Client: How does a binder grip a helical surface where acidic side chains lie among nonpolar ones? Covering the greasy parts also risks stripping water from the charges. My target is a DUF86 domain-containing protein from Methanosarcinales, and my binder is a nanobody.

Target sequence: MPKKRDINLFFADILEAIDKIKEYTHGMGYEEFIRDKKTQDAVVRNLEIIGEAAKNIPDDVKEKYPEVNWKAITGMRDKLIHEYFGVSNPIVWETIAGDIPAFEAQIKEILETGKNTEVKGTLKSLRQKAEALGLTEEDVEKEIKAHRRKNEIRGFGMGTL

Starting nanobody: QVQLQESGGGLVQAGGSLRLSCAASERSSSINVMGWFRQAPGREREFLAQITSVLGITYYAESVKDRTTISRDNAKNTVYLEMNNLNADDTGIYFCAAGSRGAGTGEEDYDYWGQGTQVTVSS

Consultant: A covered charge generally needs hydrogen bonds to replace that water. All structures and outcomes here are model predictions, so experiments might show something different. Numbering is sequential along each chain, with no antibody scheme.

Initially, the binder's CDR2 loop surrounds target Asp99, hydrogen bonding to it through Thr52 and the backbones of Val54 and Leu55. Target Glu94 takes a salt bridge from binder Arg27 and a hydrogen bond from Ser53. Binder Ser29 rests against target Tyr30, and CDR3 makes a backbone hydrogen bond from Gly102 to target Ala97.

Client: Each step changes the nanobody, starting from the current lead. What does Ser28Ala/Thr52Ser/Val54Ala/Ser100Thr do?

Consultant: Predicted binding is far weaker, with no reliable pose. In the starting design, Thr52 lies against target Gly98 and Asp99, and Val54 against target Lys79, Ile91 and Glu94. Trimming both may leave CDR2 loosely seated, though the changes cannot be separated.

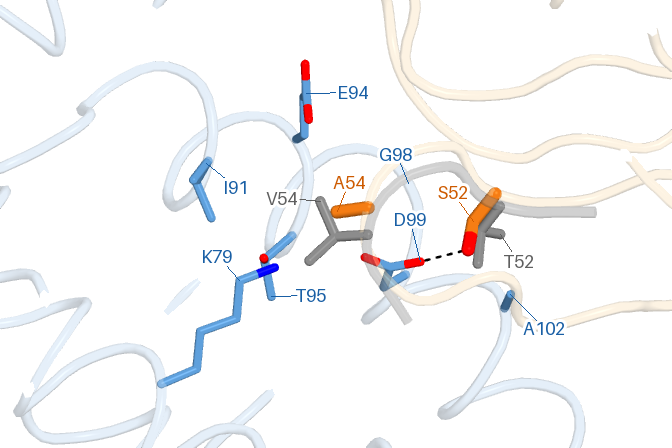
Val54Ala and Thr52Ser near target Ile91, Glu94 and Asp99, with old side chains gray, new ones orange and target residues blue. The close-ups each come from a single predicted structure, whose polar contacts are dashed; only those that persist from model to model count as bonds in the text.

Client: And Arg27Ser/Asn32His/Ile57Pro/Arg101Thr?

Consultant: This is predicted to impair binding severely, leaving the placement uncertain. Serine cannot replace Arg27's salt bridge to target Glu94. Proline restricts the backbone where Ile57 covers target Asp99, Ala102 and Phe103. Either could be costly.

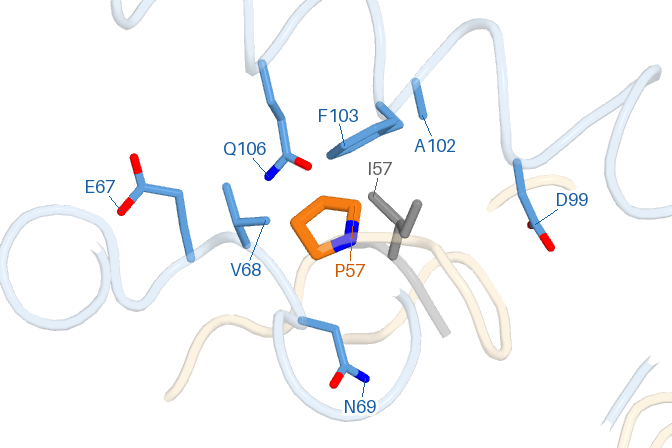
Ile57Pro beside target Asp99, Ala102 and Phe103.

Client: What about Gly56Asn/Gly102Met?

Consultant: The modelled interaction gets much weaker, and no dependable pose emerges. Gly56 only brushes target Asn69 and Asp99, whereas Gly102 bonds to the target's backbone at Ala97. Such a close approach may leave little room for methionine.

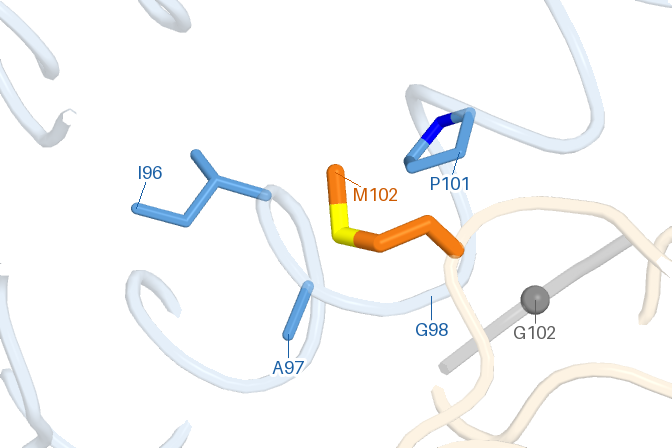
Gly102Met near target Ala97, Gly98 and Pro101.

Client: How does Gly56Asp/Arg101Asp/Ala103Gly/Asp109Tyr fare?

Consultant: It is predicted to be beneficial and becomes the current lead, with all four changes carried forward. Binder positions 56, 101 and 103 still only graze the target, and 109 stays clear. Elsewhere, Leu55 gains a backbone hydrogen bond to target Asn69. The loops may settle better, but no single change can take the credit.

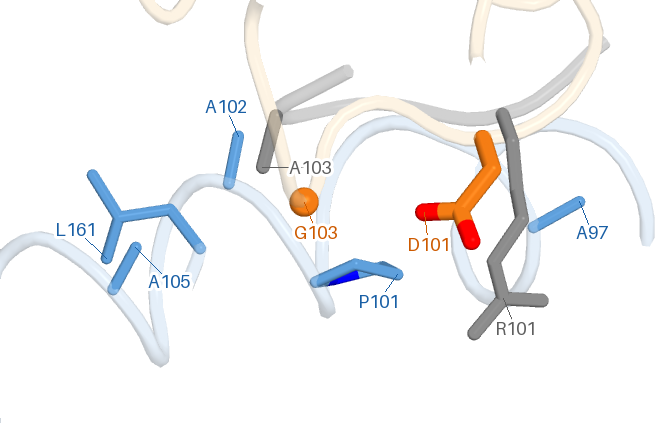
Ala103Gly and Arg101Asp near target Ala97, Pro101, Ala102 and Ala105.

Client: From there, Asp101Val/Gly102Asn/Gly104Leu/Tyr109Phe?

Consultant: Predicted binding is much weaker. The nanobody shifts, and Ser29 leaves target Tyr30, although Val54 gains contact with target Asp99. In the current lead, Gly102 lightly touches target Ala97, Gly98, Pro101 and Ala102; asparagine reaches only Ala97 and Pro101. Replacing two glycines may reshape CDR3 unfavorably.

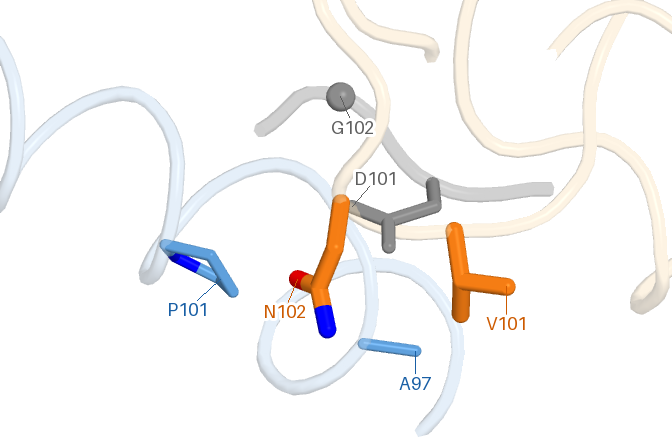
Gly102Asn and Asp101Val near target Ala97 and Pro101, with the old binder overlaid on the new pose.

Client: What happens with Val54Ala/Asp56Glu/Gly104Ser/Tyr109Phe?

Consultant: The modelled interaction gets weaker. Ala54 keeps the backbone bond to target Asp99 and adds one to Lys79, but trades contact with Ile91 for Thr95. Binder Leu55 loses its bond to target Asn69 and its contact with Ala72. The smaller side chain plausibly lets CDR2 slip from its nonpolar supports.

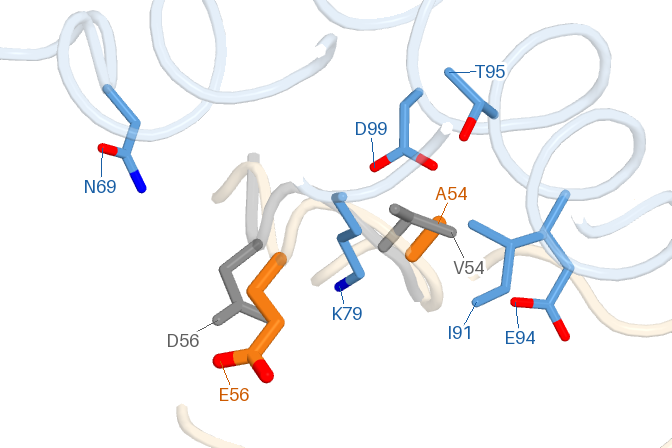
Val54Ala and Asp56Glu near target Asn69, Lys79, Ile91 and Asp99.

Client: And two tyrosines, Gly102Tyr/Thr105Tyr?

Consultant: They are predicted to impair binding. Tyr102 makes a backbone bond to target Ala97 and lies across Gly98, Pro101, Ala102 and Ala105, while Tyr105 finds no lasting partner. Binder Ser29 loses target Tyr30, so the added contact in CDR3 may come at CDR1's expense.

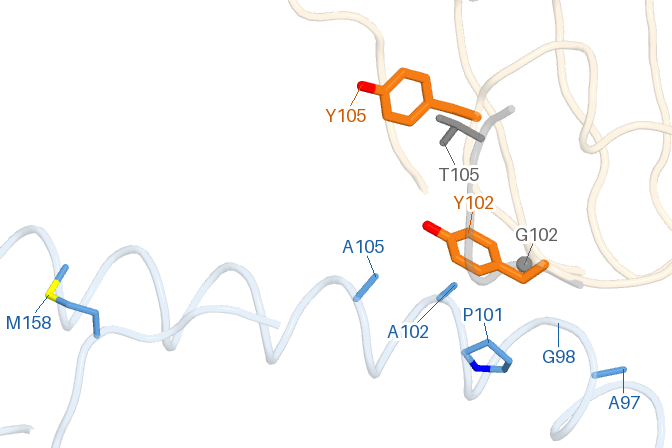
Gly102Tyr and Thr105Tyr with target Ala97, Gly98, Pro101, Ala102 and Ala105.

Client: What comes of Gly102Asn/Gly106Phe?

Consultant: The pair is predicted to be strongly deleterious. Asn102 only skims the target, as glycine does, and Phe106 newly reaches target Gly159, outside the main site. The pose moves, which suggests the bulkier loop does not fit the earlier arrangement.

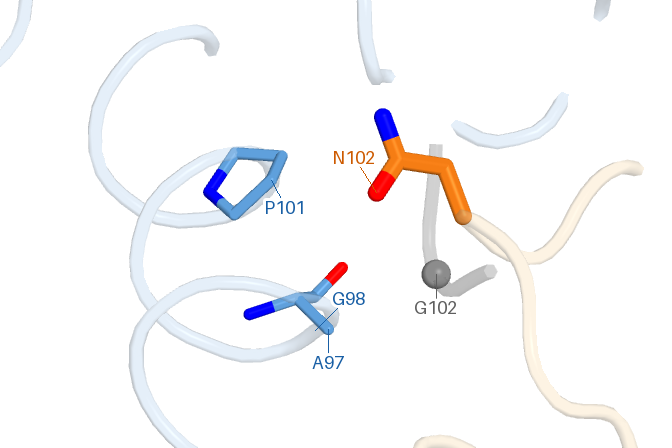
Gly102Asn near target Ala97, Gly98 and Pro101, with the old binder overlaid on the new pose.

Client: How about Asn32Arg/Ser53Thr/Gly104Ser/Thr105Leu?

Consultant: Predicted binding becomes far weaker. Arg32 extends asparagine's contact with target Ala97 to Gly98 but finds no salt bridge, and Thr53 loses serine's light touch on target Glu94. Binder Ser29 and Val54 also part from target Tyr30 and Ile91, respectively, perhaps because larger side chains crowd the interface.

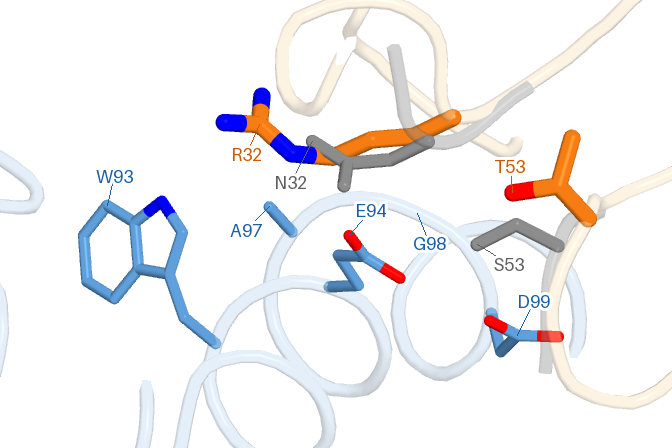
Asn32Arg and Ser53Thr near target Glu94, Ala97, Gly98 and Asp99.

Client: What does Val54Ile/Gly102Lys do?

Consultant: The modelled interaction weakens sharply. Ile54 keeps valine's contacts and also presses against target Asp99, but Lys102 loses glycine's light contacts, and Ser29 again leaves target Tyr30. A charged side chain seems ill suited to the nonpolar patch opposite binder position 102, though isoleucine may contribute.

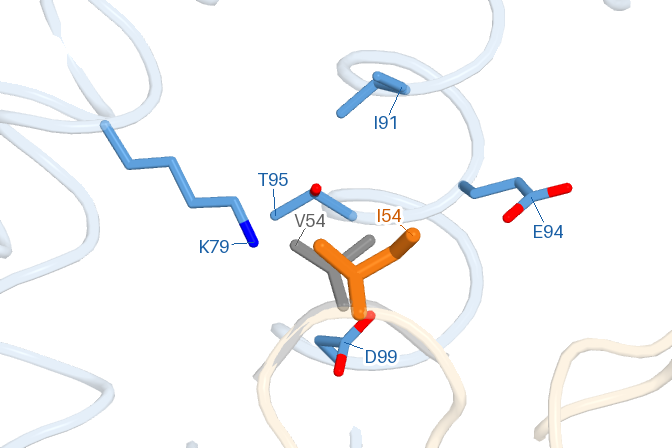
Val54Ile among target Lys79, Ile91, Glu94, Thr95 and Asp99.

Client: And nonpolar side chains, with Gly102Leu/Thr105Met?

Consultant: These are predicted to impair binding greatly. Leu102 rests on target Gly98 alone, and Met105 reaches target Arg154 where threonine has no steady partner. The nanobody moves and Ser29 loses target Tyr30. Size, as well as polarity, may matter at binder position 102.

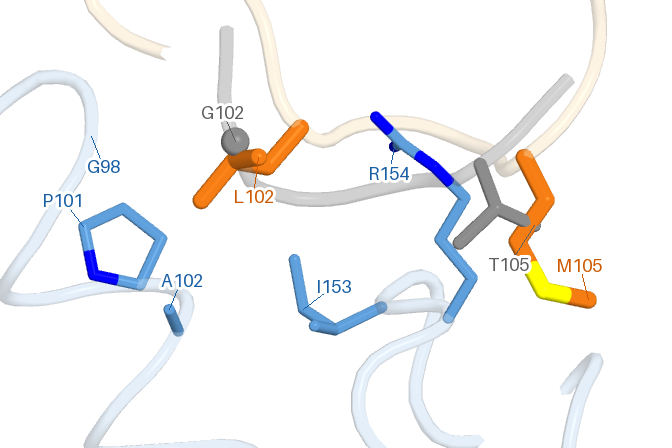
Gly102Leu and Thr105Met near target Gly98 and Arg154, with the old binder overlaid on the new pose.

Client: What of Thr52Asp/Val54Pro/Asp56Asn/Tyr109Ala?

Consultant: Predicted binding is far weaker, and the pose cannot be trusted. Aspartate puts a negative charge where Thr52 hydrogen bonds to target Asp99, and proline lacks the backbone NH that Val54 can offer that carboxylate. Both plausibly undermine the same anchor.

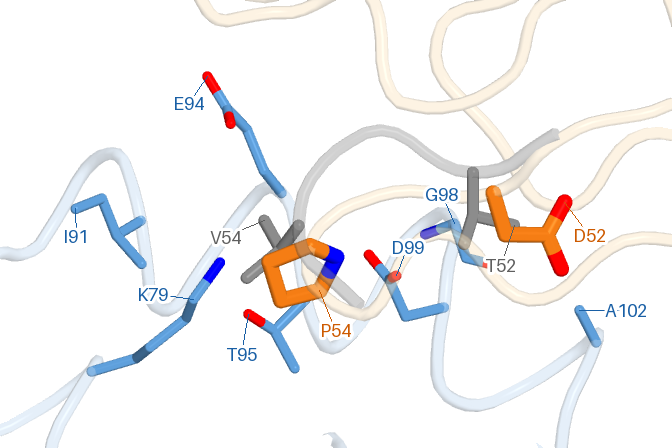
Val54Pro and Thr52Asp near target Ile91, Glu94 and Asp99, with the variant overlaid on the earlier pose.

Client: How does Asn32Asp/Gly102Asp turn out?

Consultant: It is predicted to be highly deleterious, with no convincing placement. Binder Asn32 and Gly102 both lie by target Ala97, between the acidic Glu94 and Asp99 along the chain. New carboxylates there probably face repulsion and lose water without compensation.

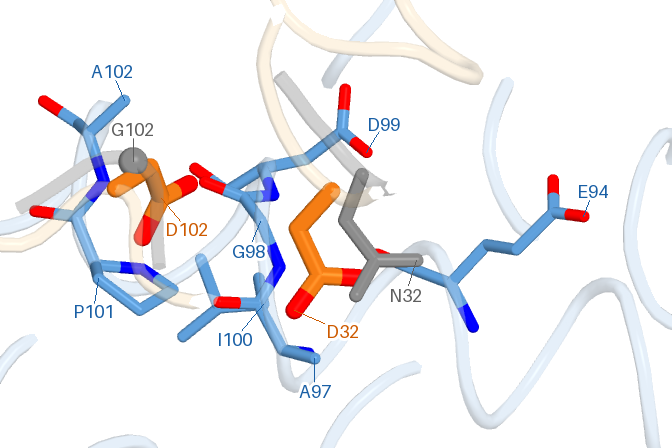
Asn32Asp and Gly102Asp near target Glu94, Ala97 and Asp99, with the variant overlaid on the earlier pose.

Client: And Ser53Thr/Thr105Leu by themselves?

Consultant: The modelled interaction gets weaker, though less so than with Asn32Arg/Gly104Ser added. Thr53 again loses touch with target Glu94, and Leu105 contacts nothing steadily. Binder Gly102 regains its backbone bond to target Ala97, but Ser29 loses target Tyr30. Threonine's extra methyl group may nudge the binder aside.

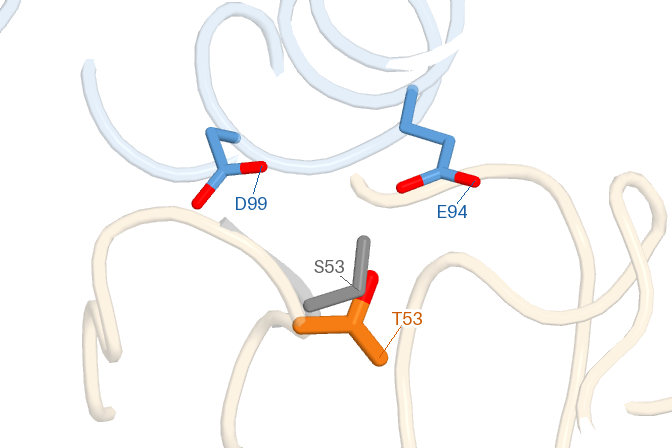
Ser53Thr beside target Glu94 and Asp99.

Client: What about Val54Arg/Ile57Leu/Tyr59Met/Gly103Leu?

Consultant: Predicted binding falls steeply, and no credible pose remains. Arginine brings length and charge where Val54 meets target Ile91, while leucine alters the shape that Ile57 presents to target Phe103. Leu103 also adds bulk near target Pro101. Any of these could spoil the fit.

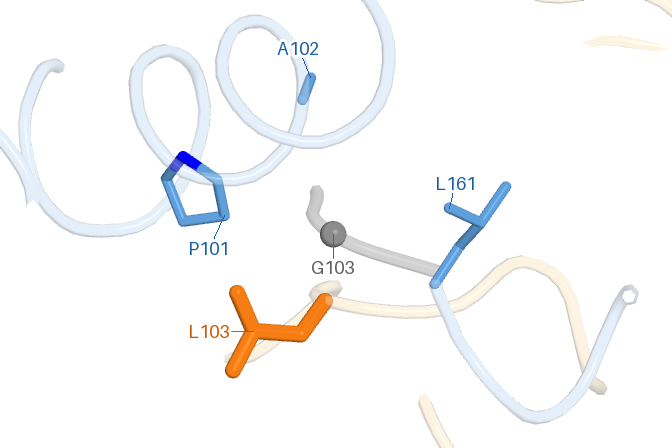
Gly103Leu near target Pro101, Ala102 and Leu161, with the variant overlaid on the earlier pose.

Client: And Arg27His/Asn32Asp/Gly104Trp/Thr105Asn?

Consultant: This is predicted to impair binding heavily, leaving the pose unresolved. Histidine is shorter than arginine and mostly neutral, so it is a poor salt-bridge partner for target Glu94, and Asp32 adds negative charge nearby. Binder positions 104 and 105 have no steady contacts to lose.

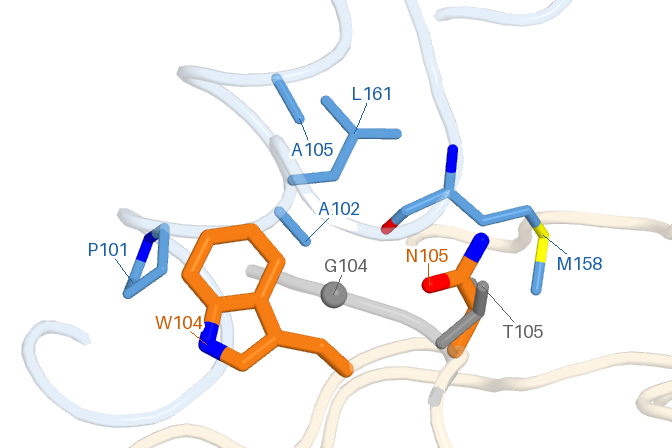
Gly104Trp and Thr105Asn near target Pro101, Ala105 and Met158, with the variant overlaid on the earlier pose.

Client: What happens with Asn32Arg/Gly103Met?

Consultant: The modelled interaction gets much weaker. Arg32 again spans target Ala97 and Gly98, and Met103 leans on target Pro101, which glycine only brushes. Yet Ser29 parts from target Tyr30, suggesting that the added bulk disturbs how the binder sits.

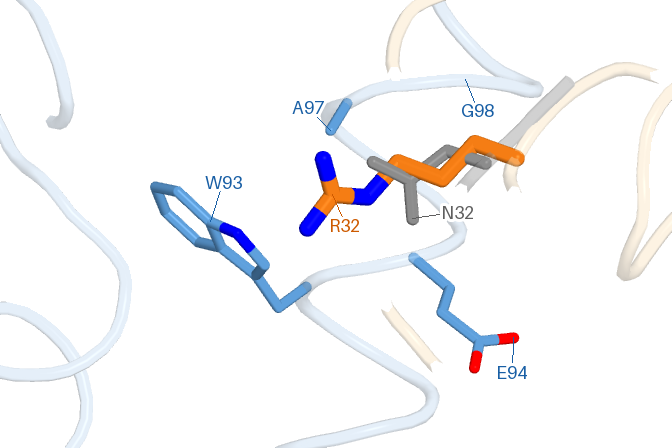
Asn32Arg near target Trp93, Glu94, Ala97 and Gly98.

Client: How does Ile31Val/Gly104Lys fare?

Consultant: It is predicted to improve binding, and both changes join the current lead. Neither position steadily touches the target before or after, so direct contacts do not explain the gain. Binder Gly102 acquires a backbone hydrogen bond to target Gly98, possibly through a change in loop shape.

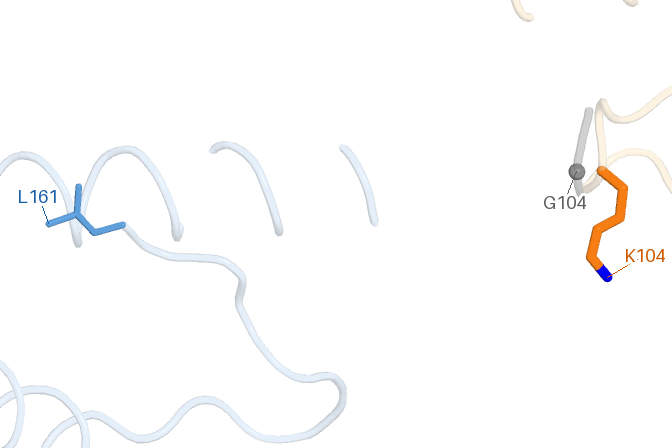
Gly104Lys with target Leu161.

Client: Which design is best overall?

Consultant: That one, carrying Ile31Val/Gly56Asp/Arg101Asp/Ala103Gly/Gly104Lys/Asp109Tyr. Its predicted binding is far stronger than the starting design's, and its interface is modelled with confidence.

Final nanobody: QVQLQESGGGLVQAGGSLRLSCAASERSSSVNVMGWFRQAPGREREFLAQITSVLDITYYAESVKDRTTISRDNAKNTVYLEMNNLNADDTGIYFCAAGSDGGKTGEEYYDYWGQGTQVTVSS

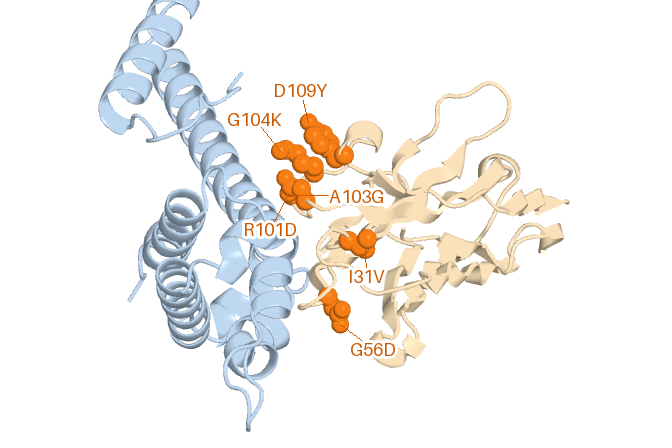
The final complex, with the target pale blue, the binder pale orange and side chains that differ from the start as orange spheres.

Client: So what does this target want from a binder?

Consultant: The predictions favor a CDR2 that supplies hydrogen bonds to target Asp99, through a hydroxyl at Thr52 and the backbones of Val54 and Leu55. Medium-sized nonpolar side chains surround this anchor: Val54 on target Ile91, Leu55 on target Ala72 and Met76, and Ile57 on target Ala102 and Phe103. The backbones of Leu55 and Thr58 add bonds to target Asn69 and Gln106, respectively.

Target Glu94 suits a long cation at binder position 27 and a small hydroxyl at 53. The models also favor neutral Asn32 against target Ala97, and Ser29 against target Tyr30, a contact lost in many variants with weaker predicted binding. In CDR3 they favor glycine at 102 and 103, probably because it lets the backbone approach the helix.

They disfavor proline at binder positions 54 and 57, acids at 32, 52 and 102, and bulk at 32, 102 and 103, even when it adds contacts. Since changes always come in groups, these preferences are inferences. Both predicted gains come from positions that touch the target lightly or not at all, with the main anchoring residues left in place.